The surface this nanobody covers on bacterial N5-carboxyaminoimidazole ribonucleotide mutase is a largely hydrophobic strand with the helices and loops around it. Nothing here comes from a binding experiment: every structure and outcome is predicted.

Target sequence: MASAHRTPAVVRDFSENAAERGFSCIIAGAGMAAHLPGVIASYTTLPVIGVPLESGSLQGMDALLAIVQMPSGMPVATMAINGAKNAALLAVQLGAVTDPVLAKKYKAYRNDMEMQVVEKNKKIQTTVQSM

Starting binder: QVQLQESGGGLVQAGGSLRLSCTTSGFTDSFIALSWFRQAPGEEREFVGAIGTVLGLTDYADSVEGRFTISRDNAKNTFYLQMNSLKTEDTAVYYCARGPRYGPGVRVISDDVVWGQGTQVTVSS

Here is the predicted structure of the unmutated complex.
């Protein structure tokens, strides 16, 4: 694991070599090192998904703003503060563009999530009716 | 906060099998991947494999593919590393970690890595 503050050459090496190692995207968490996703994006052509992490007195708002205001031409796909789950799901979506097995798994995940909402609504209605 | 505890290490003969466990505590819904690493004496930590917590997608180092399997027991907040056909070169301290890798084709880079304490695996000839 590397951060932009600790070892810039290590961050560059990881970022530049990710495509050669068969990676489809990079998820970068940004807490104290709020510029980390932007640094990674400058060293790679893979999609970079930025996750602002809650920290400090601004509770992650500073990290969020640092990530979403990337210079023109170097995007970072930015999730909500502490939005690691949605970052993982977006990475799945990116892989699913070229992988039909992964696309089927993602569709199944979406169907399962829809059914869980239906089941919760049934439980709420039953509880209200039994009161 | 996430805390990780490995168990299940020990001495095993070459060709044998061993199952390591990694028990998580704390909030697991923000916990998108669990990775296994190993470190032999005098070597750097080496990636072994990872499992994503959302879809259960797995990724393995070439050196262990086909022999090692990562799985998750959601009811117990426990992840397993099943190691089959063990070789003497598999001797190492094995660590579980939050976050340095997620599933096939995804790299996670963050300041917020959590490591377990490690468990020793020794494979005798």
């Amino acid at each position: 694991m590397a951060s932009a503050h600790r070892t810039p050459a290590v961050v560059r090496d990881f970022s530049e070599n990710a495509a050669e190692r068969g990676f489809s995207c990079i998820i970068a968490g940004a807490g104290m090192a709020a510029h980390l996703p932007g640094v990674i994006a400058s060293y790679t052509t893979l999609p970079v998904i930025g996750v602002p992490l809650e920290s400090g007195s601004l509770q992650g708002m500073d990290a969020l703003l640092a990530i979403v205001q990337m210079p023109s031409g170097m995007p970072v796909a930015t999730m909500a503060i502490n939005g690691a789950k949605n970052a993982a799901l977006l990475a799945v979506q990116l892989g699913a563009v070229t992988d039909p097995v992964l696309a089927k798994k993602y569709k199944a995940y979406r169907n399962d999530m829809e059914m869980q909402v239906v089941e919760k609504n049934k439980k709420i209605q039953t509880t209200v009716q039994s009161m | 906060q996430v805390q990780l505890q490995e168990s299940g290490g020990g001495l095993v003969q070459a060709g044998g099998s061993l199952r390591l466990s990694c028990t998580t505590s704390g909030f697991t819904d923000s916990f998108i991947a669990l990775s296994w690493f190993r470190q032999a004496p005098g070597e750097e930590r080496e990636f072994v494999g990872a499992i994503g917590t959302v879809l259960g997608l797995t990724d393995y180092a070439d050196s262990v593919e086909g022999r090692f399997t990562i799985s998750r027991d959601n009811a117990k907040n426990t992840f397993y590393l099943q190691m089959n056909s063990l070789k003497t070169e598999d001797t190492a301290v094995y660590y579980c970690a939050r976050g340095p890798r997620y599933g096939p084709g995804v790299r996670v880079i963050s300041d917020d890595v959590v490591w377990g304490q490690g468990t020793q695996v020794t494979v005798s000839s």

Numbering is sequential along each chain and follows no antibody scheme. The binder's CDR3 loop pairs backbone to backbone with target Ser24, Cys25, Ile27 and Gly29, while CDR1 and CDR2 lean on nearby helices. Each round makes one or more swaps in the parent, the best design so far.

What do Y102L, G105R and V108I do to the predicted strength of the complex?

Result: Nothing notable. In CDR3, the new leucine keeps target Ala88 but loses Val92, and the arginine gives up backbone pairing with target Cys25. Binder Ile108 packs more closely on target Ile27, so gains and losses may cancel.

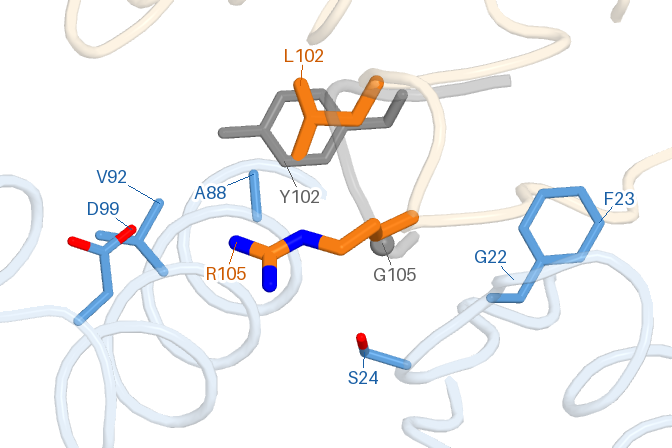
G105R and Y102L near target Ser24, Ala88 and Val92, with old side chains gray, new ones orange and target residues blue. In every panel, a dashed line is a polar contact in that particular model; only those that persist from model to model count as bonds in the text.

Weaker or stronger in the model: the binder with G99I?

Result: Much weaker. Binder Gly99 has no steady target contact, yet isoleucine there leaves the complex without a reliable pose. Contacts do not explain this; perhaps CDR3 needs glycine's small size or backbone freedom.

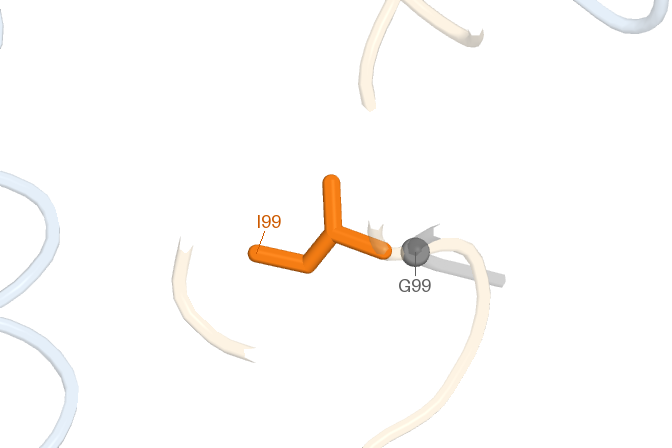
G99I, with no target residue close enough to draw.

Do the predictions make D111V a priority?

Result: Not particularly; expected binding is about the same. Binder Asp111 rests on target Ala33, whereas valine meets the hydrophobic Phe14, Ala28, Leu36 and Ile40. The pose shifts and binder Gly105 loses its backbone pairing, possibly offsetting the new packing.

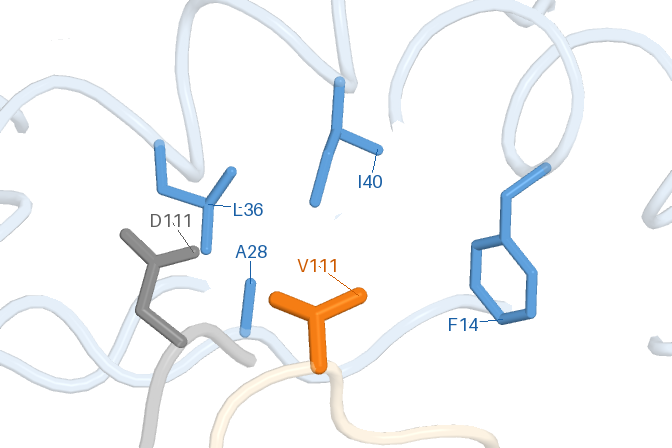
D111V near target Phe14, Ala28, Leu36 and Ile40, with the old binder laid onto the new pose.

What does R107L do to the modelled strength of the complex?

Result: Strengthens it, and this becomes the parent. In CDR3, Arg107 lies against target Phe14 and Phe23, close to the like charge of Arg21. Leucine keeps that packing and the backbone bonds to target Cys25 and Ile27, and adds Ile26. It probably helps by removing repulsion while suiting the greasy surroundings.

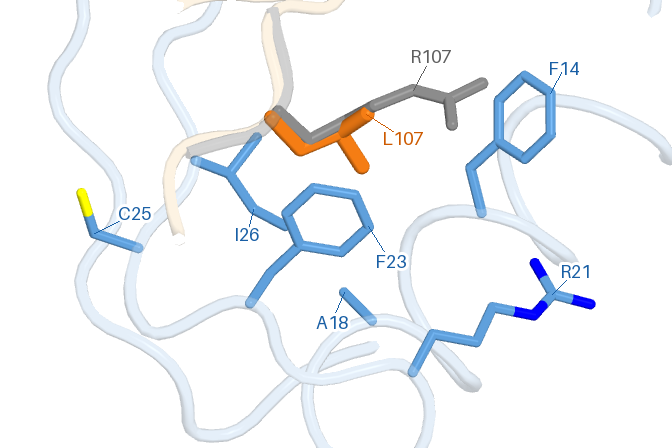
R107L among target Phe14, Arg21, Phe23 and Ile26.

Weaker or stronger, by prediction: the binder with P100A?

Result: Neither. Binder Pro100 has no lasting contact, and alanine only grazes target Arg6. New backbone pairing between binder Trp115 and target Ala2 brings no evident benefit.

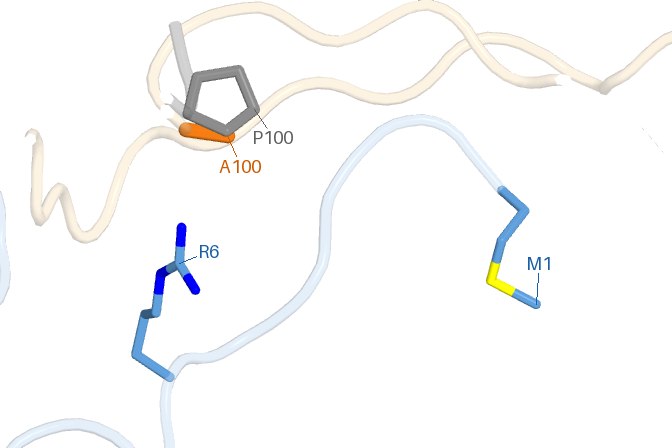
P100A near target Met1 and Arg6.

Should you prioritize L57Q when choosing binders to make?

Result: No particular reason; predicted binding hardly moves. In CDR2, Leu57 sits against target Leu102 and Lys105, while glutamine merely brushes Val92 and Lys105. That leucine packing seems dispensable.

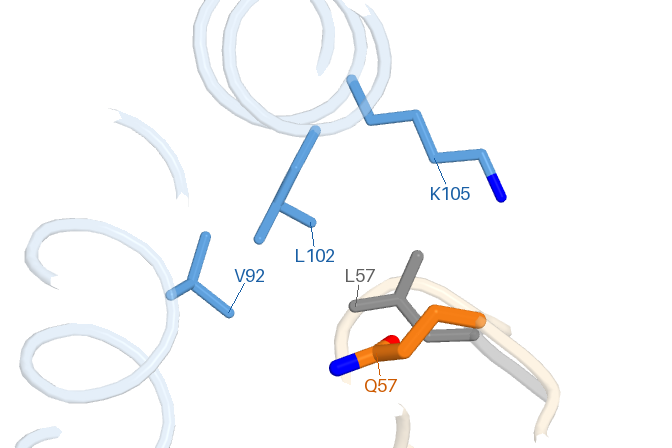
L57Q beside target Val92, Leu102 and Lys105.

What does G105T do to computed binding?

Result: Nothing notable. Threonine adds hydrogen bonding to target Ser24 but loses glycine's backbone pairing with Cys25, apparently an even trade.

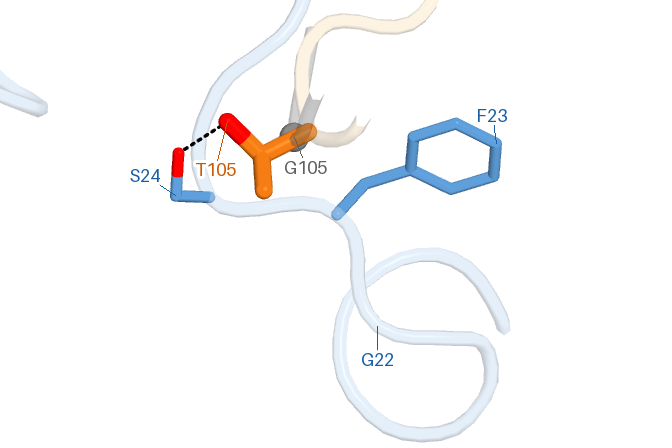
G105T near target Gly22, Phe23 and Ser24.

Is the binder with V108D predicted to be weaker or stronger?

Result: Weaker. Both side chains only skim target Ile27, but neighbouring binder Ile109 loses its backbone bond to target Gly29, which now bonds to binder Ser110. Aspartate favors strands less than valine does and may unsettle the pairing.

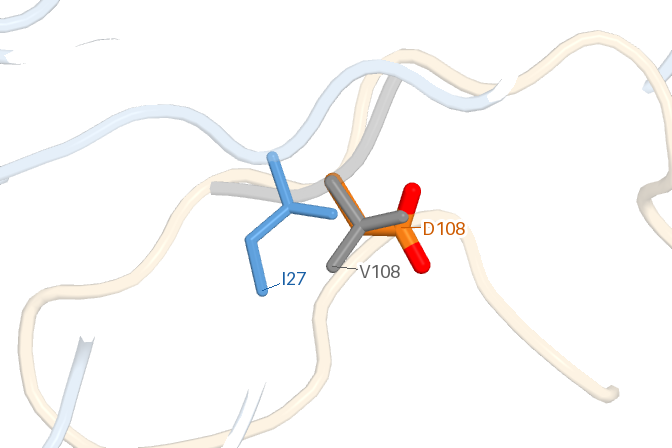
V108D beside target Ile27.

Should D29N with L57D move up your list?

Result: No, move it down; predicted binding falls. Binder position 29 in CDR1 loses its faint touch on target Lys85, and position 57 lets go of target Leu102 and Lys105. Either swap, or the combination, could be responsible.

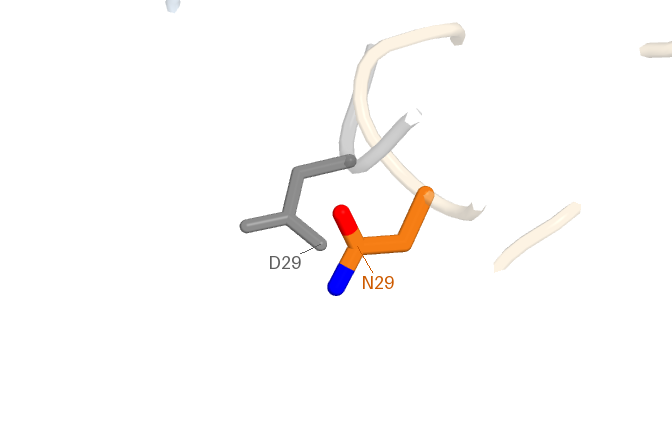
D29N, with no target residue within drawing distance.

What do P100L, P104G and G105Y do to the predicted strength of the complex?

Result: They strengthen it, and all pass into the parent. Binder Tyr105 keeps backbone pairing with target Ser24 and loses it with Cys25, but reaches Ala91, Val92, Gly95 and Leu102, hydrogen bonding to the backbone of Ala91 and Val92. Where the prolines have no steady contact, binder Leu100 grazes target His5 and binder Gly104 skims target Gly22 and Phe23. Binder Phe37 and Tyr102 also settle against His5. An aromatic ring covering helical surface is a plausible cause, though no swap is isolated.

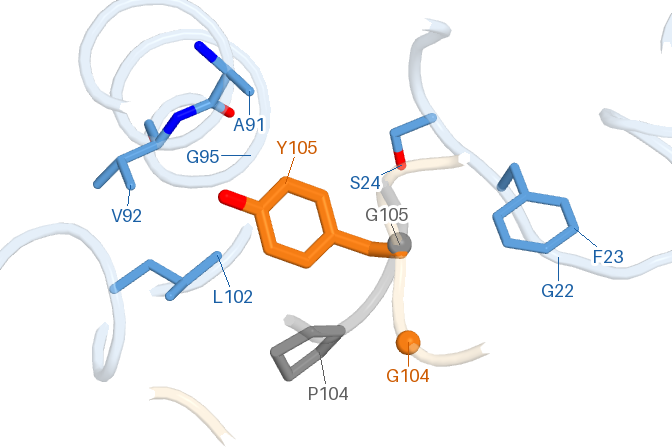
G105Y and P104G near target Phe23, Ser24, Ala91, Val92 and Leu102.

Weaker or stronger in the model: the binder with G104Y and S110H?

Result: Weaker. In place of light contacts, binder Tyr104 hydrogen bonds to target Asp99, and the backbone of binder His110 to target Arg6. However, binder Phe37 and Tyr102 stop packing on target His5, and Tyr102 also leaves target Phe14, which may outweigh the polar gains.

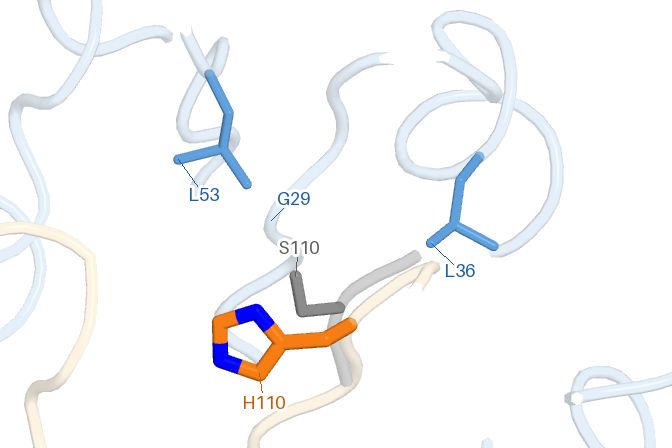
S110H near target Gly29, Leu36 and Leu53.

Should you prioritize I32V with L57D?

Result: Yes; predicted binding rises, and both join the parent. The smaller Val32 in CDR1 keeps target Ala84 and Ala88 but loses Ile27. Binder Asp57 trades leucine's packing for a glancing contact with target Lys105, and binder Trp115 gains target Met1. These contacts do not readily explain the gain. L57D also appears in a losing pair, so its partner swap seems to matter.

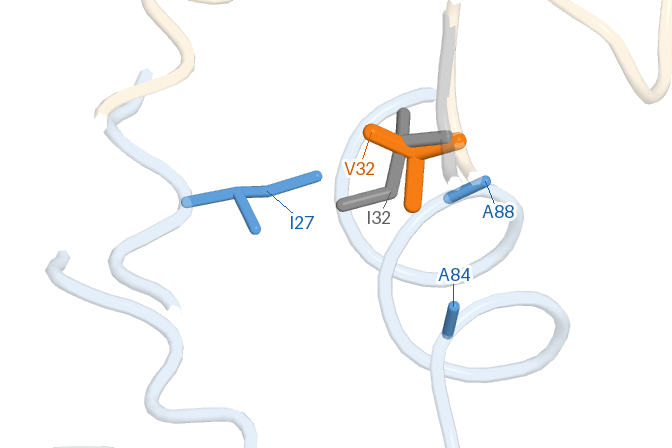
I32V beside target Ile27, Ala84 and Ala88.

What do V54D, G104T and S110D do to modelled binding?

Result: They weaken it greatly, and the pose shifts. In CDR2, Val54 nestles among target Lys85, Ala88, Leu89 and Tyr109; aspartate holds none of them, and binder Leu55 slips off Tyr109 too. Binder positions 104 and 110 also loosen their contacts. Charge on a mostly hydrophobic patch is a likely culprit, though not tested alone.

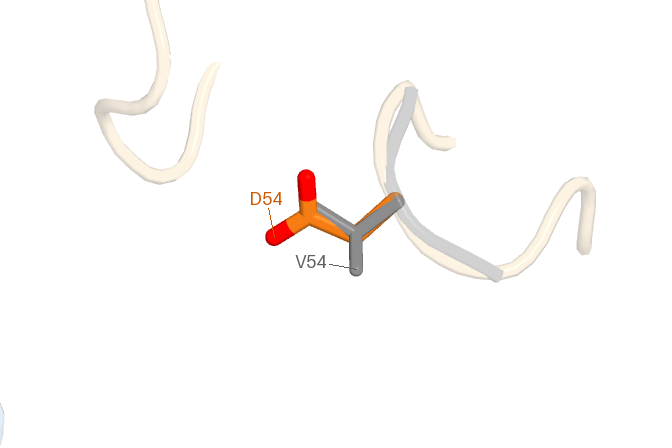
V54D, with the old binder laid onto the new pose and no target residue near enough to draw.

Weaker or stronger, as computed: the binder with V32I, Y102L and G104V?

Result: Much weaker. Binder Ile32 only grazes target Ala84 and loses Ala88. Leucine at binder 102 keeps target Phe14 but lacks tyrosine's packing and hydrogen bond with His5, which binder Phe37 and Leu100 also leave. Position 104 keeps its light contacts. Y102L is part of a neutral set in the first round, so tyrosine may matter more once it faces His5.

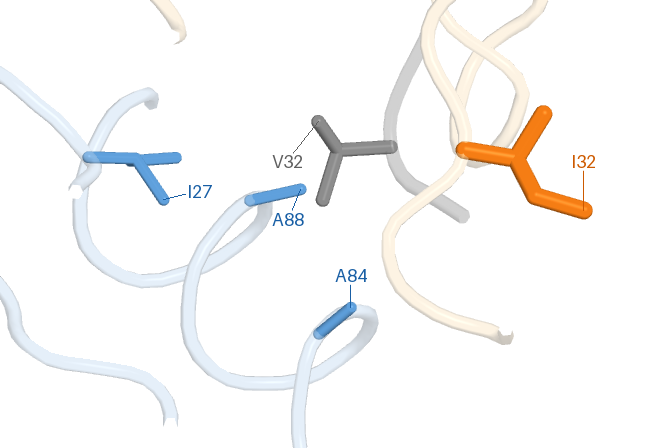
V32I beside target Ile27, Ala84 and Ala88.

Is L55A worth prioritizing?

Result: No; expected binding falls sharply. In CDR2, Leu55 spans target Val92 and Tyr109, and alanine reaches neither. As the only swap, it strongly suggests that this helical surface needs hydrophobic bulk.

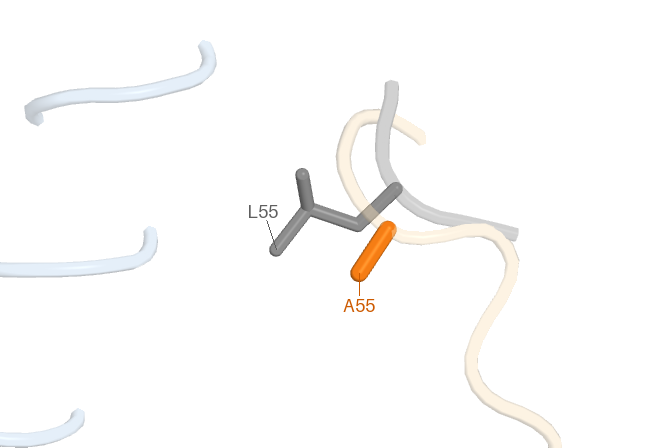
L55A, with the old binder laid onto the new pose and no target residue in drawing range.

What do D111Y and D112V do to the predicted strength of the complex?

Result: They weaken it. Binder Asp111 now hydrogen bonds to the backbone of target Gly31, Met32 and Ala33, a role well suited to a carboxylate. Tyrosine lies on that loop without those bonds, which may explain the drop, although binder contacts with target His5 also fade. Binder position 112 touches target Leu53 either way.

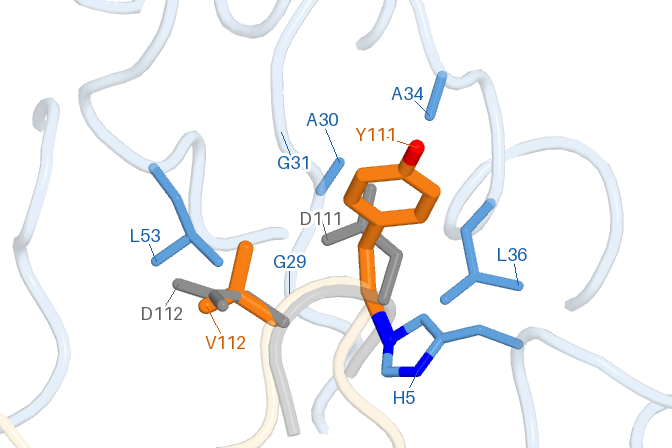
D111Y and D112V near target Gly29, Ala30, Gly31, Ala34 and Leu53.

Weaker or stronger, by prediction: the binder with G104P, Y105G and S110D?

Result: Much weaker. Binder Gly105 recovers pairing with target Cys25 but forfeits the ring's packing on Ala91, Val92 and Leu102. Proline, like the glycine before it, skims target Phe23, and binder Asp110 adds a hydrogen bond to target Gly29. Contacts with target His5 are lost too. This supports the value of binder Gly104 and Tyr105 together, though S110D may share the blame.

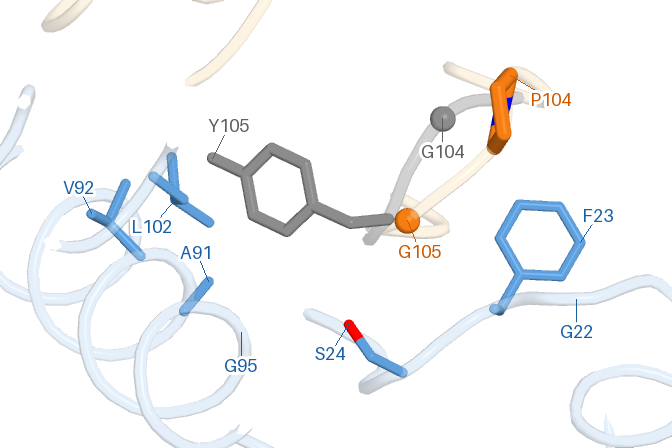
Y105G and G104P near target Phe23, Ser24, Ala91, Val92 and Leu102.

Should you prioritize Y102F, I109V and S110Y?

Result: No; modelled binding falls. Lacking the hydroxyl, binder Phe102 leaves target His5 and Phe14 for Ala88, and other His5 contacts go as well. Binder Val109 keeps its pairing and adds target Arg6 and Phe14, while binder Tyr110 adds target Arg6 and Leu53. The His5 losses may outweigh these additions.

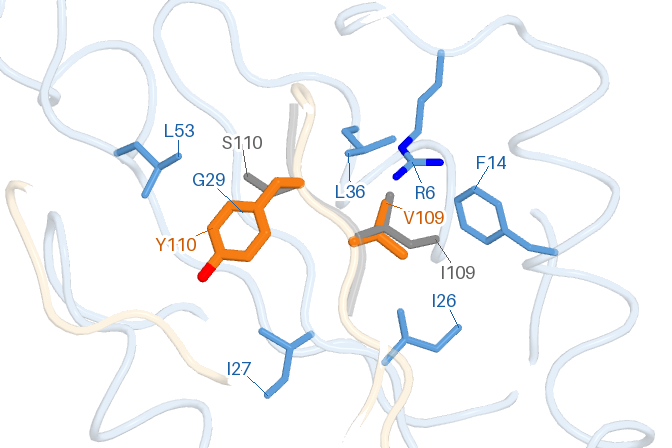
I109V and S110Y near target Arg6, Phe14, Ile27, Gly29 and Leu53.

The best design overall carries I32V, L57D, P100L, P104G, G105Y and R107L. It is predicted to bind far better than the start, with a confidently modelled interface.

Final binder: QVQLQESGGGLVQAGGSLRLSCTTSGFTDSFVALSWFRQAPGEEREFVGAIGTVLGDTDYADSVEGRFTISRDNAKNTFYLQMNSLKTEDTAVYYCARGLRYGGYVLVISDDVVWGQGTQVTVSS

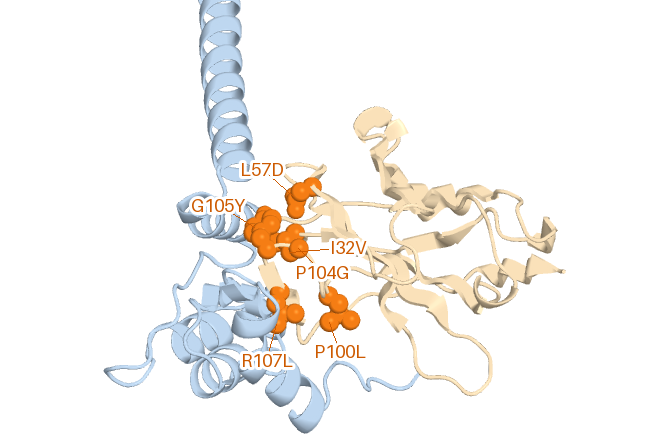
The whole final complex, target pale blue and binder pale orange, with side chains that differ from the start as orange spheres.

Against this target, the predictions favor a CDR3 that pairs with the strand and presents hydrophobic side chains at binder 106, 107 and 109, with leucine preferred to arginine near target Arg21. They favor Leu100, Gly104 and Tyr105 as a set, Tyr102 facing target His5, and Asp111 bonding to the loop after the strand. In CDR2, nonpolar Val54 and Leu55 hold the helices, while position 57 is more forgiving; in CDR1, compact Val32 sits on target alanines. They argue against isoleucine at binder 99, aspartate at 108 and trimming Leu55, and, less certainly because those swaps come in groups, against aspartate at 54 or replacing Gly104 or Ser110.